Nanobody mutants against chorismate mutase

The target was a chorismate mutase from the Terrabacteria group: MRGATVVDERGVEAATLELLSAVVARNGCALEDLAAAIFTVPDDLPDANPAAAARAHGWDLVPLLLVQEHGGATAIARCLRVLVLWNTTRTQAEIRHTYLGPAAGLRPDLAGGTS

The starting nanobody, numbered sequentially along its chain, was: QVQLVESGGGLVQAGGSLRLSCAASGFTSNIIAVHWYRQAPGKEREWVAAIIFFIGFTHYADSVKGRFTISRDNAKNTVYLQMNSLKPEDTAVYYCNVRRLLPDGDLGDYWGQGTQVTVSA

Predicted starting complex, target first:
């Protein structure tokens, strides 16, 4: 499952938790079935720790990794991304990816609520 | 159809309190998050507070921390913003924003019409 959002004045914690709640709700997954989550942060979010936010709010048993985004990344400023690995029998076409607000510009083919 | 109605705005003296309500109709479940925003005349809209429904997480802008409290009443499908120790700088139109899961699995994003809050010196 893929997801992204923009960290605005709400801050990293609120932005992370809204994104994760949307990812879980759209796919109907249980947290116990999540194998891992990998967060990426860009250079313009140097102090962001979305993994700590997730761990503090019920994701404490999910393996979490925080990664610095590759240089020359997206044109969308302050974009937080997540890759969630899910133990599921669903095919790739059945997975619902979640792109919130301005982050919808990353994957227009996935972001408009289409699969 | 979904309708959002903000209420509870008005005129209050500095140091006073108001409670704003955001009532949703046309859906009863699958709310992901509710946000309060405000916009003063001639300024850009700013974020005020959030509640993430699934986990009950609340968060506030620095300018309102300790003065404002966001809460919900699931039985009434209503979110509240309790505003205490009001300042003239809090004068704005207050908007609620609701993000929910649609029946087709898409995300809906809804805005109310706004309610005026005026804080006199």
């Amino acid at each position: 499952m893929r997801g992204a959002t923009v960290v605005d004045e709400r801050g990293v914690e609120a932005a992370t938790l809204e994104l994760l709640s949307a990812v879980v709700a759209r796919n109907g997954c249980a947290l116990e079935d999540l194998a891992a989550a990998i967060f990426t942060v860009p250079d313009d979010l140097p102090d962001a720790n979305p993994a700590a936010a997730a761990r503090a709010h019920g994701w404490d048993l999910v393996p979490l990794l925080l990664v610095q985004e590759h240089g020359g990344a997206t044109a969308i400023a302050r974009c937080l991304r997540v890759l969630v690995l899910w133990n599921t029998t669903r095919t790739q076409a059945e997975i619902r990816h979640t792109y919130l607000g301005p982050a919808a510009g990353l994957r227009p083919d996935l972001a408009g609520g289409t699969s | 159809q979904v309708q959002l109605v903000e209420s509870g705005g008005g005129l209050v003296q500095a140091g006073g309190s108001l409670r704003l309500s955001c009532a949703a109709s046309g859906f009863t479940s699958n709310i992901i998050a509710v946000h309060w925003y405000r916009q003063a005349p001639g300024k850009e809209r700013e974020w005020v507070a959030a509640i993430i429904f699934f986990i009950g997480f609340t968060h506030y802008a620095d300018s309102v921390k300790g003065r404002f409290t966001i809460s919900r009443d699931n039985a009434k499908n209503t979110v509240y913003l309790q505003m205490n120790s009001l300042k003239p700088e809090d004068t704005a139109v207050y908007y609620c924003n609701v993000r929910r899961l649609l029946p087709d699995g898409d995300l809906g994003d809804y805005w109310g019409q706004g309610t005026q809050v005026t804080v006199s010196a």

None of these binders was made or tested, so every structure and binding effect is a prediction.

1. We began with His59→Met in the binder's CDR2. The histidine had hydrogen-bonded to the backbone of target Arg10 and rested against target Ala14. Scored against the target, the mutant showed a predicted loss in affinity. The model could not place it reliably, so the cause stayed uncertain.

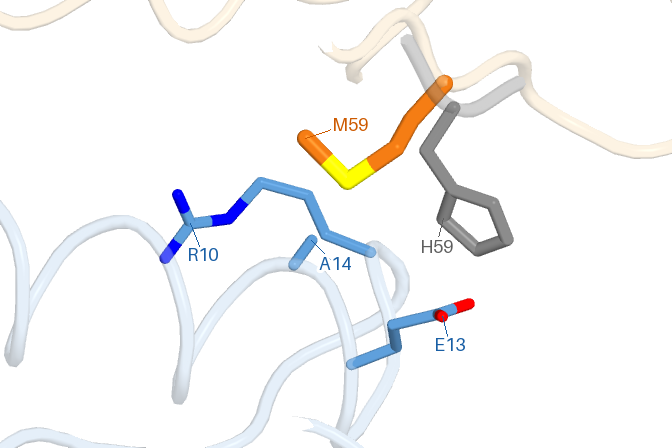
His59→Met near target Arg10, Glu13 and Ala14, with the old side chain gray, the new one orange and target residues blue. Only one of the repeated predictions is pictured each time, with dashes for its possible hydrogen bonds; a bond that most other predictions lack is treated as absent in the text.

2. Next came Ile52→Leu in CDR2 with Arg99→Ser in CDR3. Ile52 had packed against target Leu17 and Glu18. Arg99 had formed a salt bridge with that glutamate, touched target Leu100 and sat near the like-charged target Arg10. The pair left the predicted hold looser than the running best's. Leucine kept both neighbours while serine made no lasting contact, so an emptied site may have contributed.

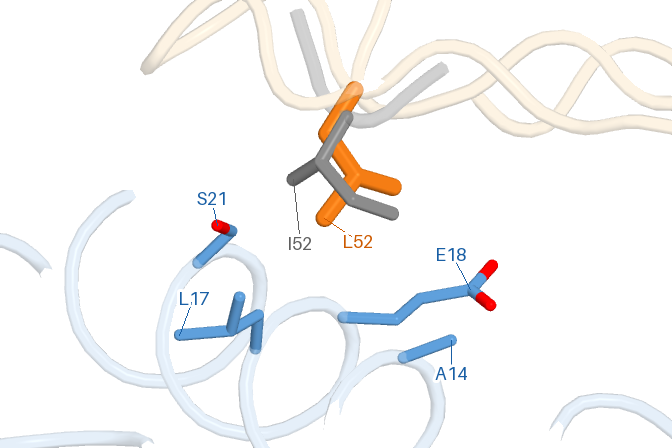
Ile52→Leu beside target Ala14, Leu17, Glu18 and Ser21.

3. Ile52→Val alone shortened the side chain lying against target Leu17 and Glu18. I'd call it a predicted loser for binding. No dependable pose emerged, but valine is one carbon smaller and may have underfilled the space.

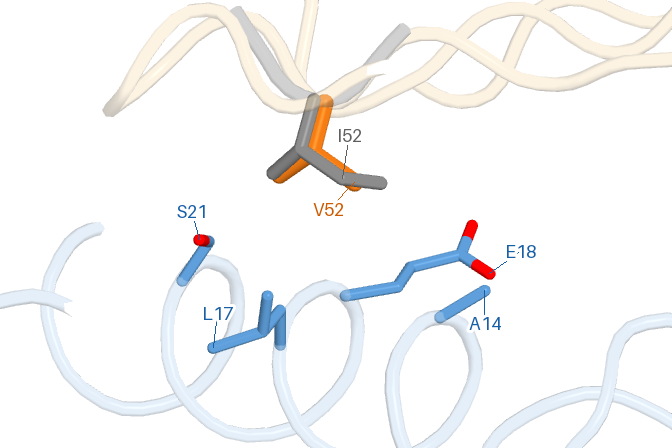
Ile52→Val beside target Ala14, Leu17, Glu18 and Ser21.

4. Arg99→Lys changed the salt-bridge partner of target Glu18, while Asp106→Gly removed a CDR3 side chain hydrogen-bonded to the backbone of target Gly113. Predicted affinity was essentially unchanged. Lysine merely packed against Glu18, and glycine grazed target Arg26, suggesting that neither polar bond was essential.

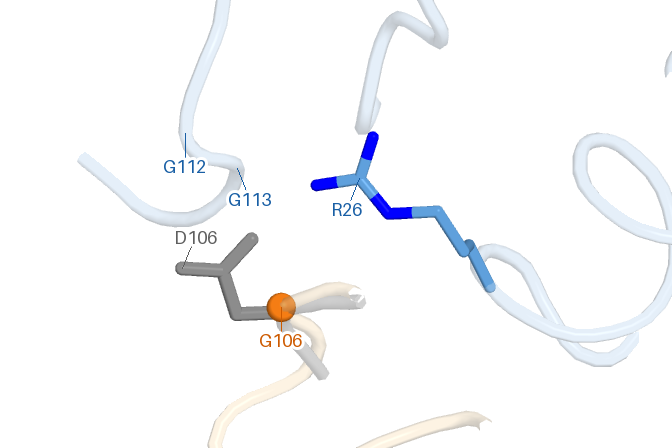
Asp106→Gly with target Arg26, Gly112 and Gly113.

5. Phe53→Tyr and Ile55→Val both fell in CDR2, where Phe53 had no stable target contact and Ile55 leaned on target Leu17 and His57. The modelled hold stayed about as it was. Tyrosine also stayed clear and valine only brushed those two residues, so the extra reach of isoleucine seemed dispensable.

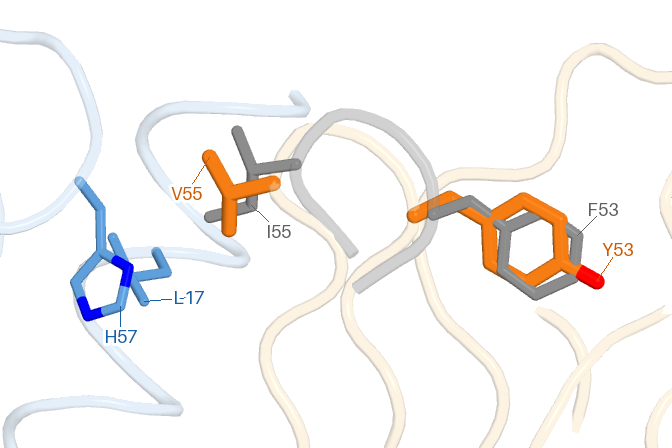
Ile55→Val and Phe53→Tyr, with target Leu17 and His57.

6. Phe57→Leu was paired with Arg99→Ser. The binder's ring had covered target Glu13, Ala14, Leu17 and His57, and its arginine had bridged to target Glu18. I'd call this a heavy loser for predicted binding. The mutant had no trustworthy pose. Shrinking both side chains plausibly removed too much contact, though their shares could not be separated.

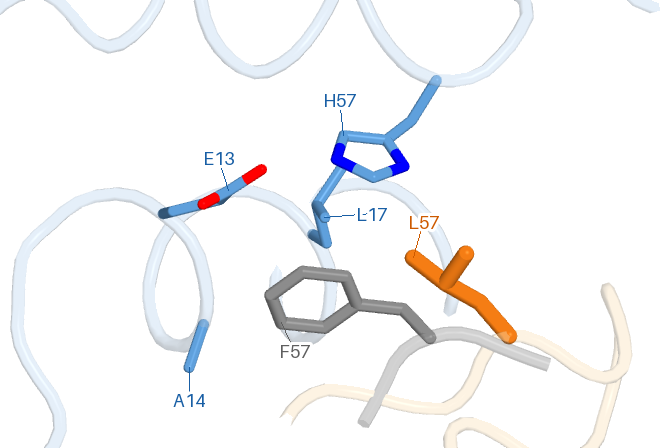
Phe57→Leu against target Glu13, Ala14, Leu17 and His57.

7. Arg99→Leu, on its own, replaced the charged residue that had met target Glu18 and Leu100 close to target Arg10. This mutant scored a predicted gain in affinity and became the running best. Leucine packed against Glu18 and Leu100, although binder His59 slipped off target Ala14. Nonpolar packing without repulsion from Arg10 apparently outweighed the salt bridge.

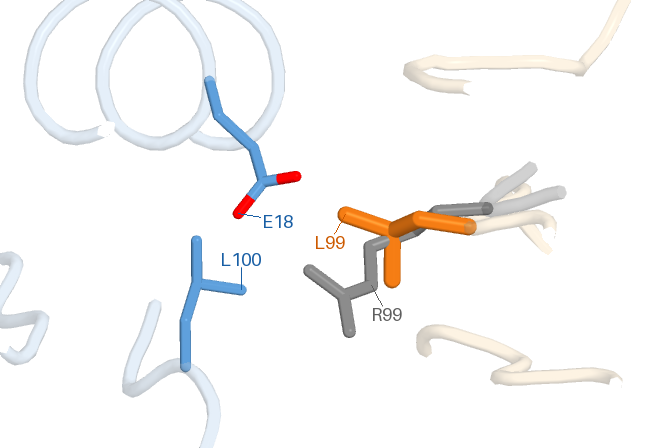
Arg99→Leu with target Glu18 and Leu100.

8. Ala33→Asp put an acid in CDR1, where alanine had touched target Glu18. The computed hold remained level with the running best's. Aspartate still packed there despite the like charge, and binder Ile32 lost touch with target Ser21. The contacts did not explain this tolerance.

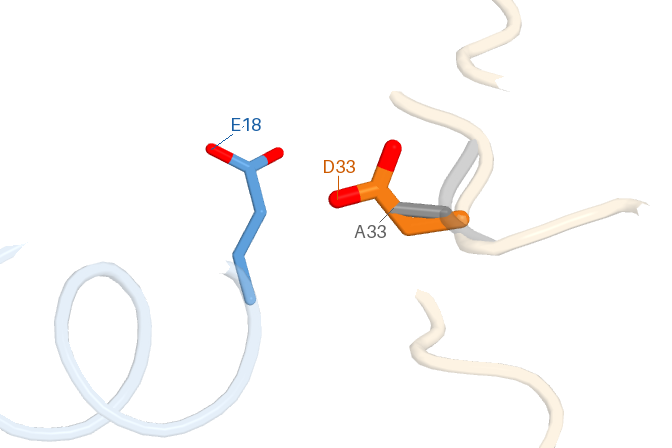
Ala33→Asp beside target Glu18.

9. Ile55→Val returned, now with Gly105→Leu in CDR3. Ile55 had contacted target Leu17 and His57, and Gly105 had made a backbone hydrogen bond to target Arg26. I'd call the pair a predicted winner, and both swaps were carried forward. Those contacts survived, Leu105 reached target Arg96, and binder Leu107 gained target Ala22. The added CDR3 packing was a plausible cause, but was never isolated.

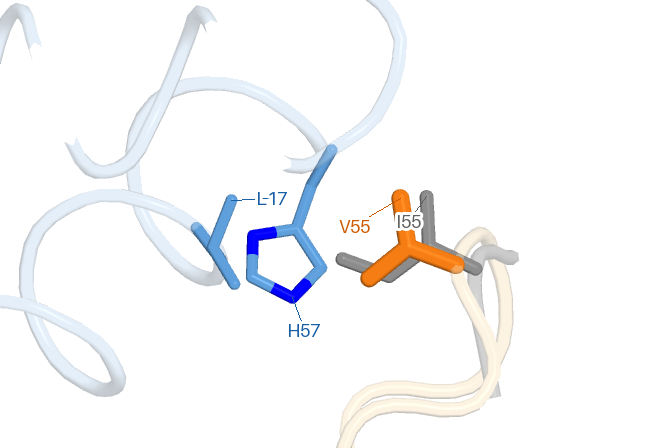
Ile55→Val with target Leu17 and His57.

10. Phe57→Asp and Leu99→Asp replaced the ring over target Glu13, Ala14, Leu17 and His57 and the leucine against target Glu18 and Leu100. The prediction was a large loss in affinity, without a reliable pose. Both swaps traded nonpolar surface for negative charge near a target glutamate, probably costing packing and adding repulsion.

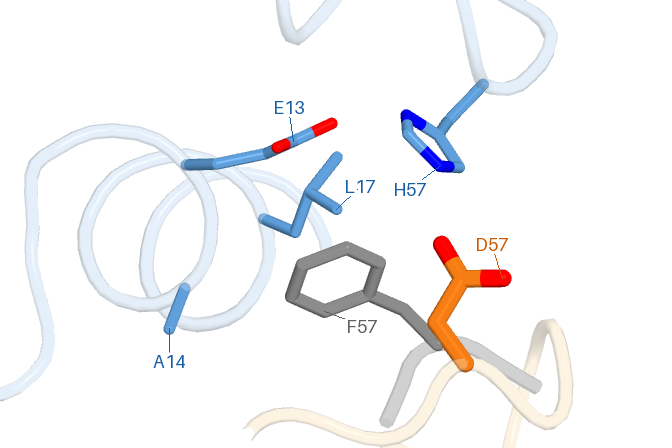
Phe57→Asp, laid onto the earlier design's pose, with target Glu13, Ala14, Leu17 and His57.

11. Asp106→Thr came with Leu107→Ile in CDR3. The aspartate had contacted target Gly112 and Gly113, and the leucine target Ala22 and Arg26. These swaps left the expected hold much as it was. Isoleucine kept Arg26, threonine skimmed it, and binder Val55 left target His57. A similar hydrophobic residue seemed adequate at 107.

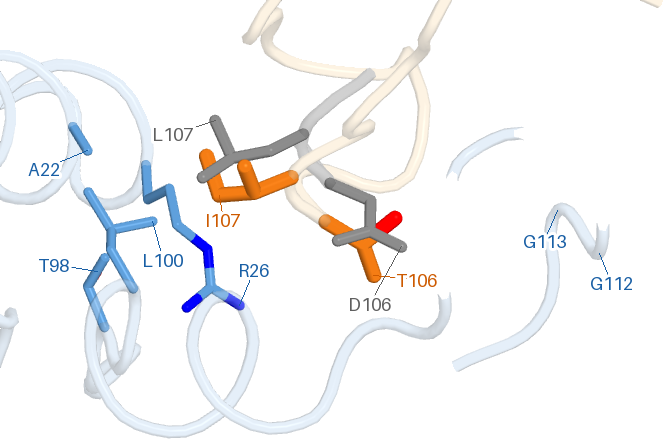
Leu107→Ile and Asp106→Thr among target Ala22, Arg26, Thr98, Leu100, Gly112 and Gly113.

12. Ala33→Ser, against target Glu18, was combined with Phe53→Pro, at a position without persistent target contact. I'd call this a winner for modelled binding, and it became the running best. Serine hydrogen-bonded to Glu18, while proline stayed off the target. Binder Ile52 gained target Ala14, and binder His59 gave up its bond to target Arg10, so that bond was apparently expendable. The serine's new bond or a proline-shaped loop could each have helped.

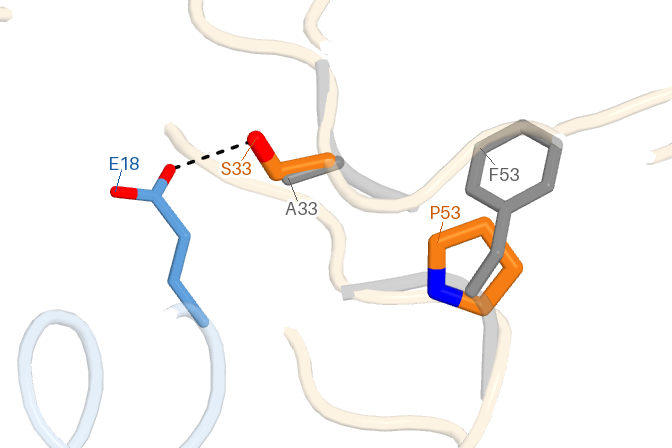
Ala33→Ser and Phe53→Pro, with target Glu18.

13. Ser33→Glu and Leu107→Asn altered the hydrogen-bond partner of target Glu18 and the side chain against target Ala22 and Arg26. Computed affinity fell steeply, and no convincing pose was found. Since aspartate had been tolerated at 33, charge alone was an unlikely explanation. Glutamate's length or the polar residue at 107 might have been responsible.

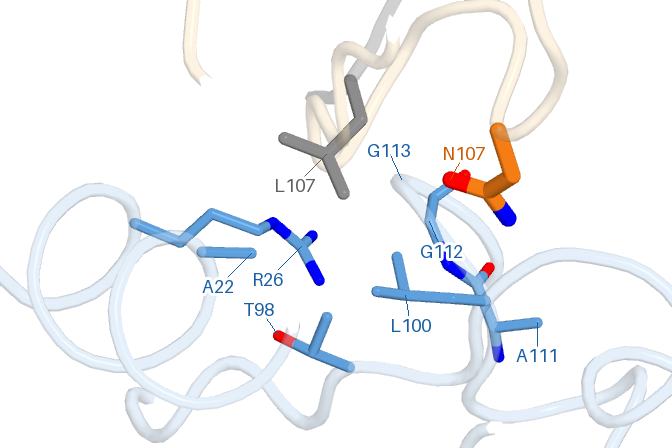
Leu107→Asn, laid onto the earlier design's pose, with target Ala22, Arg26, Thr98 and Leu100.

14. Phe57→Tyr added a hydroxyl to the ring lying on target Glu13, Ala14, Leu17 and His57. The predicted hold was about the same as the running best's. Tyrosine preserved this packing and hydrogen-bonded to Glu13, suggesting that the ring mattered more than the added bond.

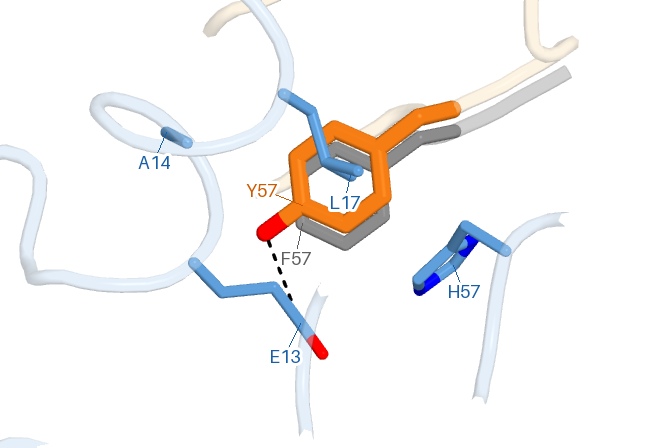
Phe57→Tyr against target Glu13, Ala14, Leu17 and His57.

15. Phe54→Arg in CDR2 accompanied Leu107→Ser. Phe54 had touched target Ser21, and Leu107 target Ala22 and Arg26. I'd call this mutant a loser for predicted binding. Arginine kept Ser21 and added target Val24, but serine only glanced off target Arg26 and Leu100. Thinner packing at 107 was a likely cost, though the arginine could not be cleared.

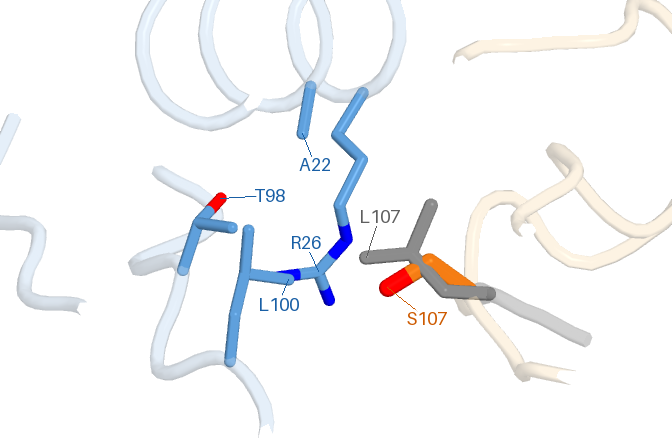
Leu107→Ser near target Ala22, Arg26, Thr98 and Leu100.

16. Asp106→Thr was then tried alone, replacing the side chain that lay on target Gly112 and Gly113 and bonded to the latter's backbone. It brought no real change in predicted affinity. Threonine touched those glycines and target Arg26 only faintly, so the aspartate's contacts probably contributed little.

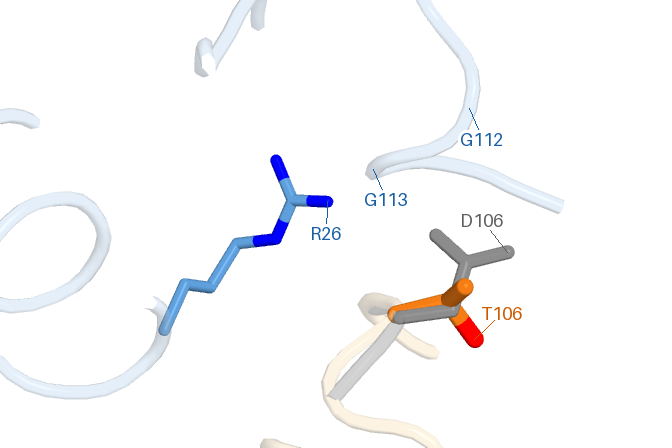
Asp106→Thr with target Arg26, Gly112 and Gly113.

17. Ile52→Tyr and Leu107→Phe enlarged the residue against target Ala14, Leu17 and Glu18 and the one against target Ala22 and Arg26. They left the modelled hold far looser. Phenylalanine added target Thr98 and Leu100, and tyrosine bonded to the backbone of Ala14 but lost Leu17. Binder Trp47, Phe54 and Val55 also shed contacts, despite a new salt bridge from binder Arg45 to target Glu9. The extra bulk may have shifted the whole binder.

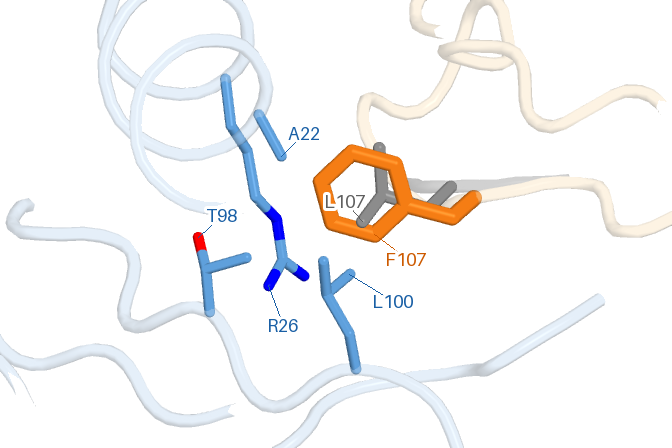
Leu107→Phe among target Ala22, Arg26, Thr98 and Leu100.

The best design overall was mutant 12, carrying Ala33→Ser, Phe53→Pro, Ile55→Val, Arg99→Leu and Gly105→Leu. It was predicted to bind far better than the start, with a confidently modelled interface. Its sequence was: QVQLVESGGGLVQAGGSLRLSCAASGFTSNIISVHWYRQAPGKEREWVAAIIPFVGFTHYADSVKGRFTISRDNAKNTVYLQMNSLKPEDTAVYYCNVLRLLPDLDLGDYWGQGTQVTVSA

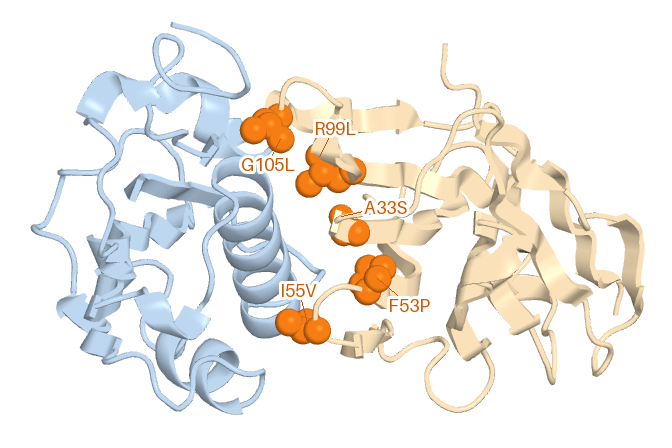
The whole final complex, with the target pale blue, the binder pale orange and side chains that differ from the start as orange spheres.

So what did this target want? The predictions favored close, largely nonpolar packing along its helical surface from Glu13 to Arg26. On the binder, that meant an aromatic ring at 57, isoleucine at 52, and leucine or isoleucine at 107. Leucine at 99, against target Glu18 and Leu100, was the only swap to improve predicted binding by itself. Serine at 33 and leucine at 105 belonged to favorable pairs. Binder His35, Trp47 and Leu101 also carried contacts but were never varied, while positions 53, 55 and 106 tolerated the changes tried.

The predictions argued against methionine at 59 and valine at 52. With less certainty, because the swaps came in pairs, they disfavored leucine or tyrosine at 52, nonaromatic residues at 57, serine or aspartate at 99, glutamate at 33, and polar or aromatic residues at 107. An added hydrogen bond or salt bridge was no guarantee of tighter predicted binding, and side chains that fitted the available space appeared to matter more.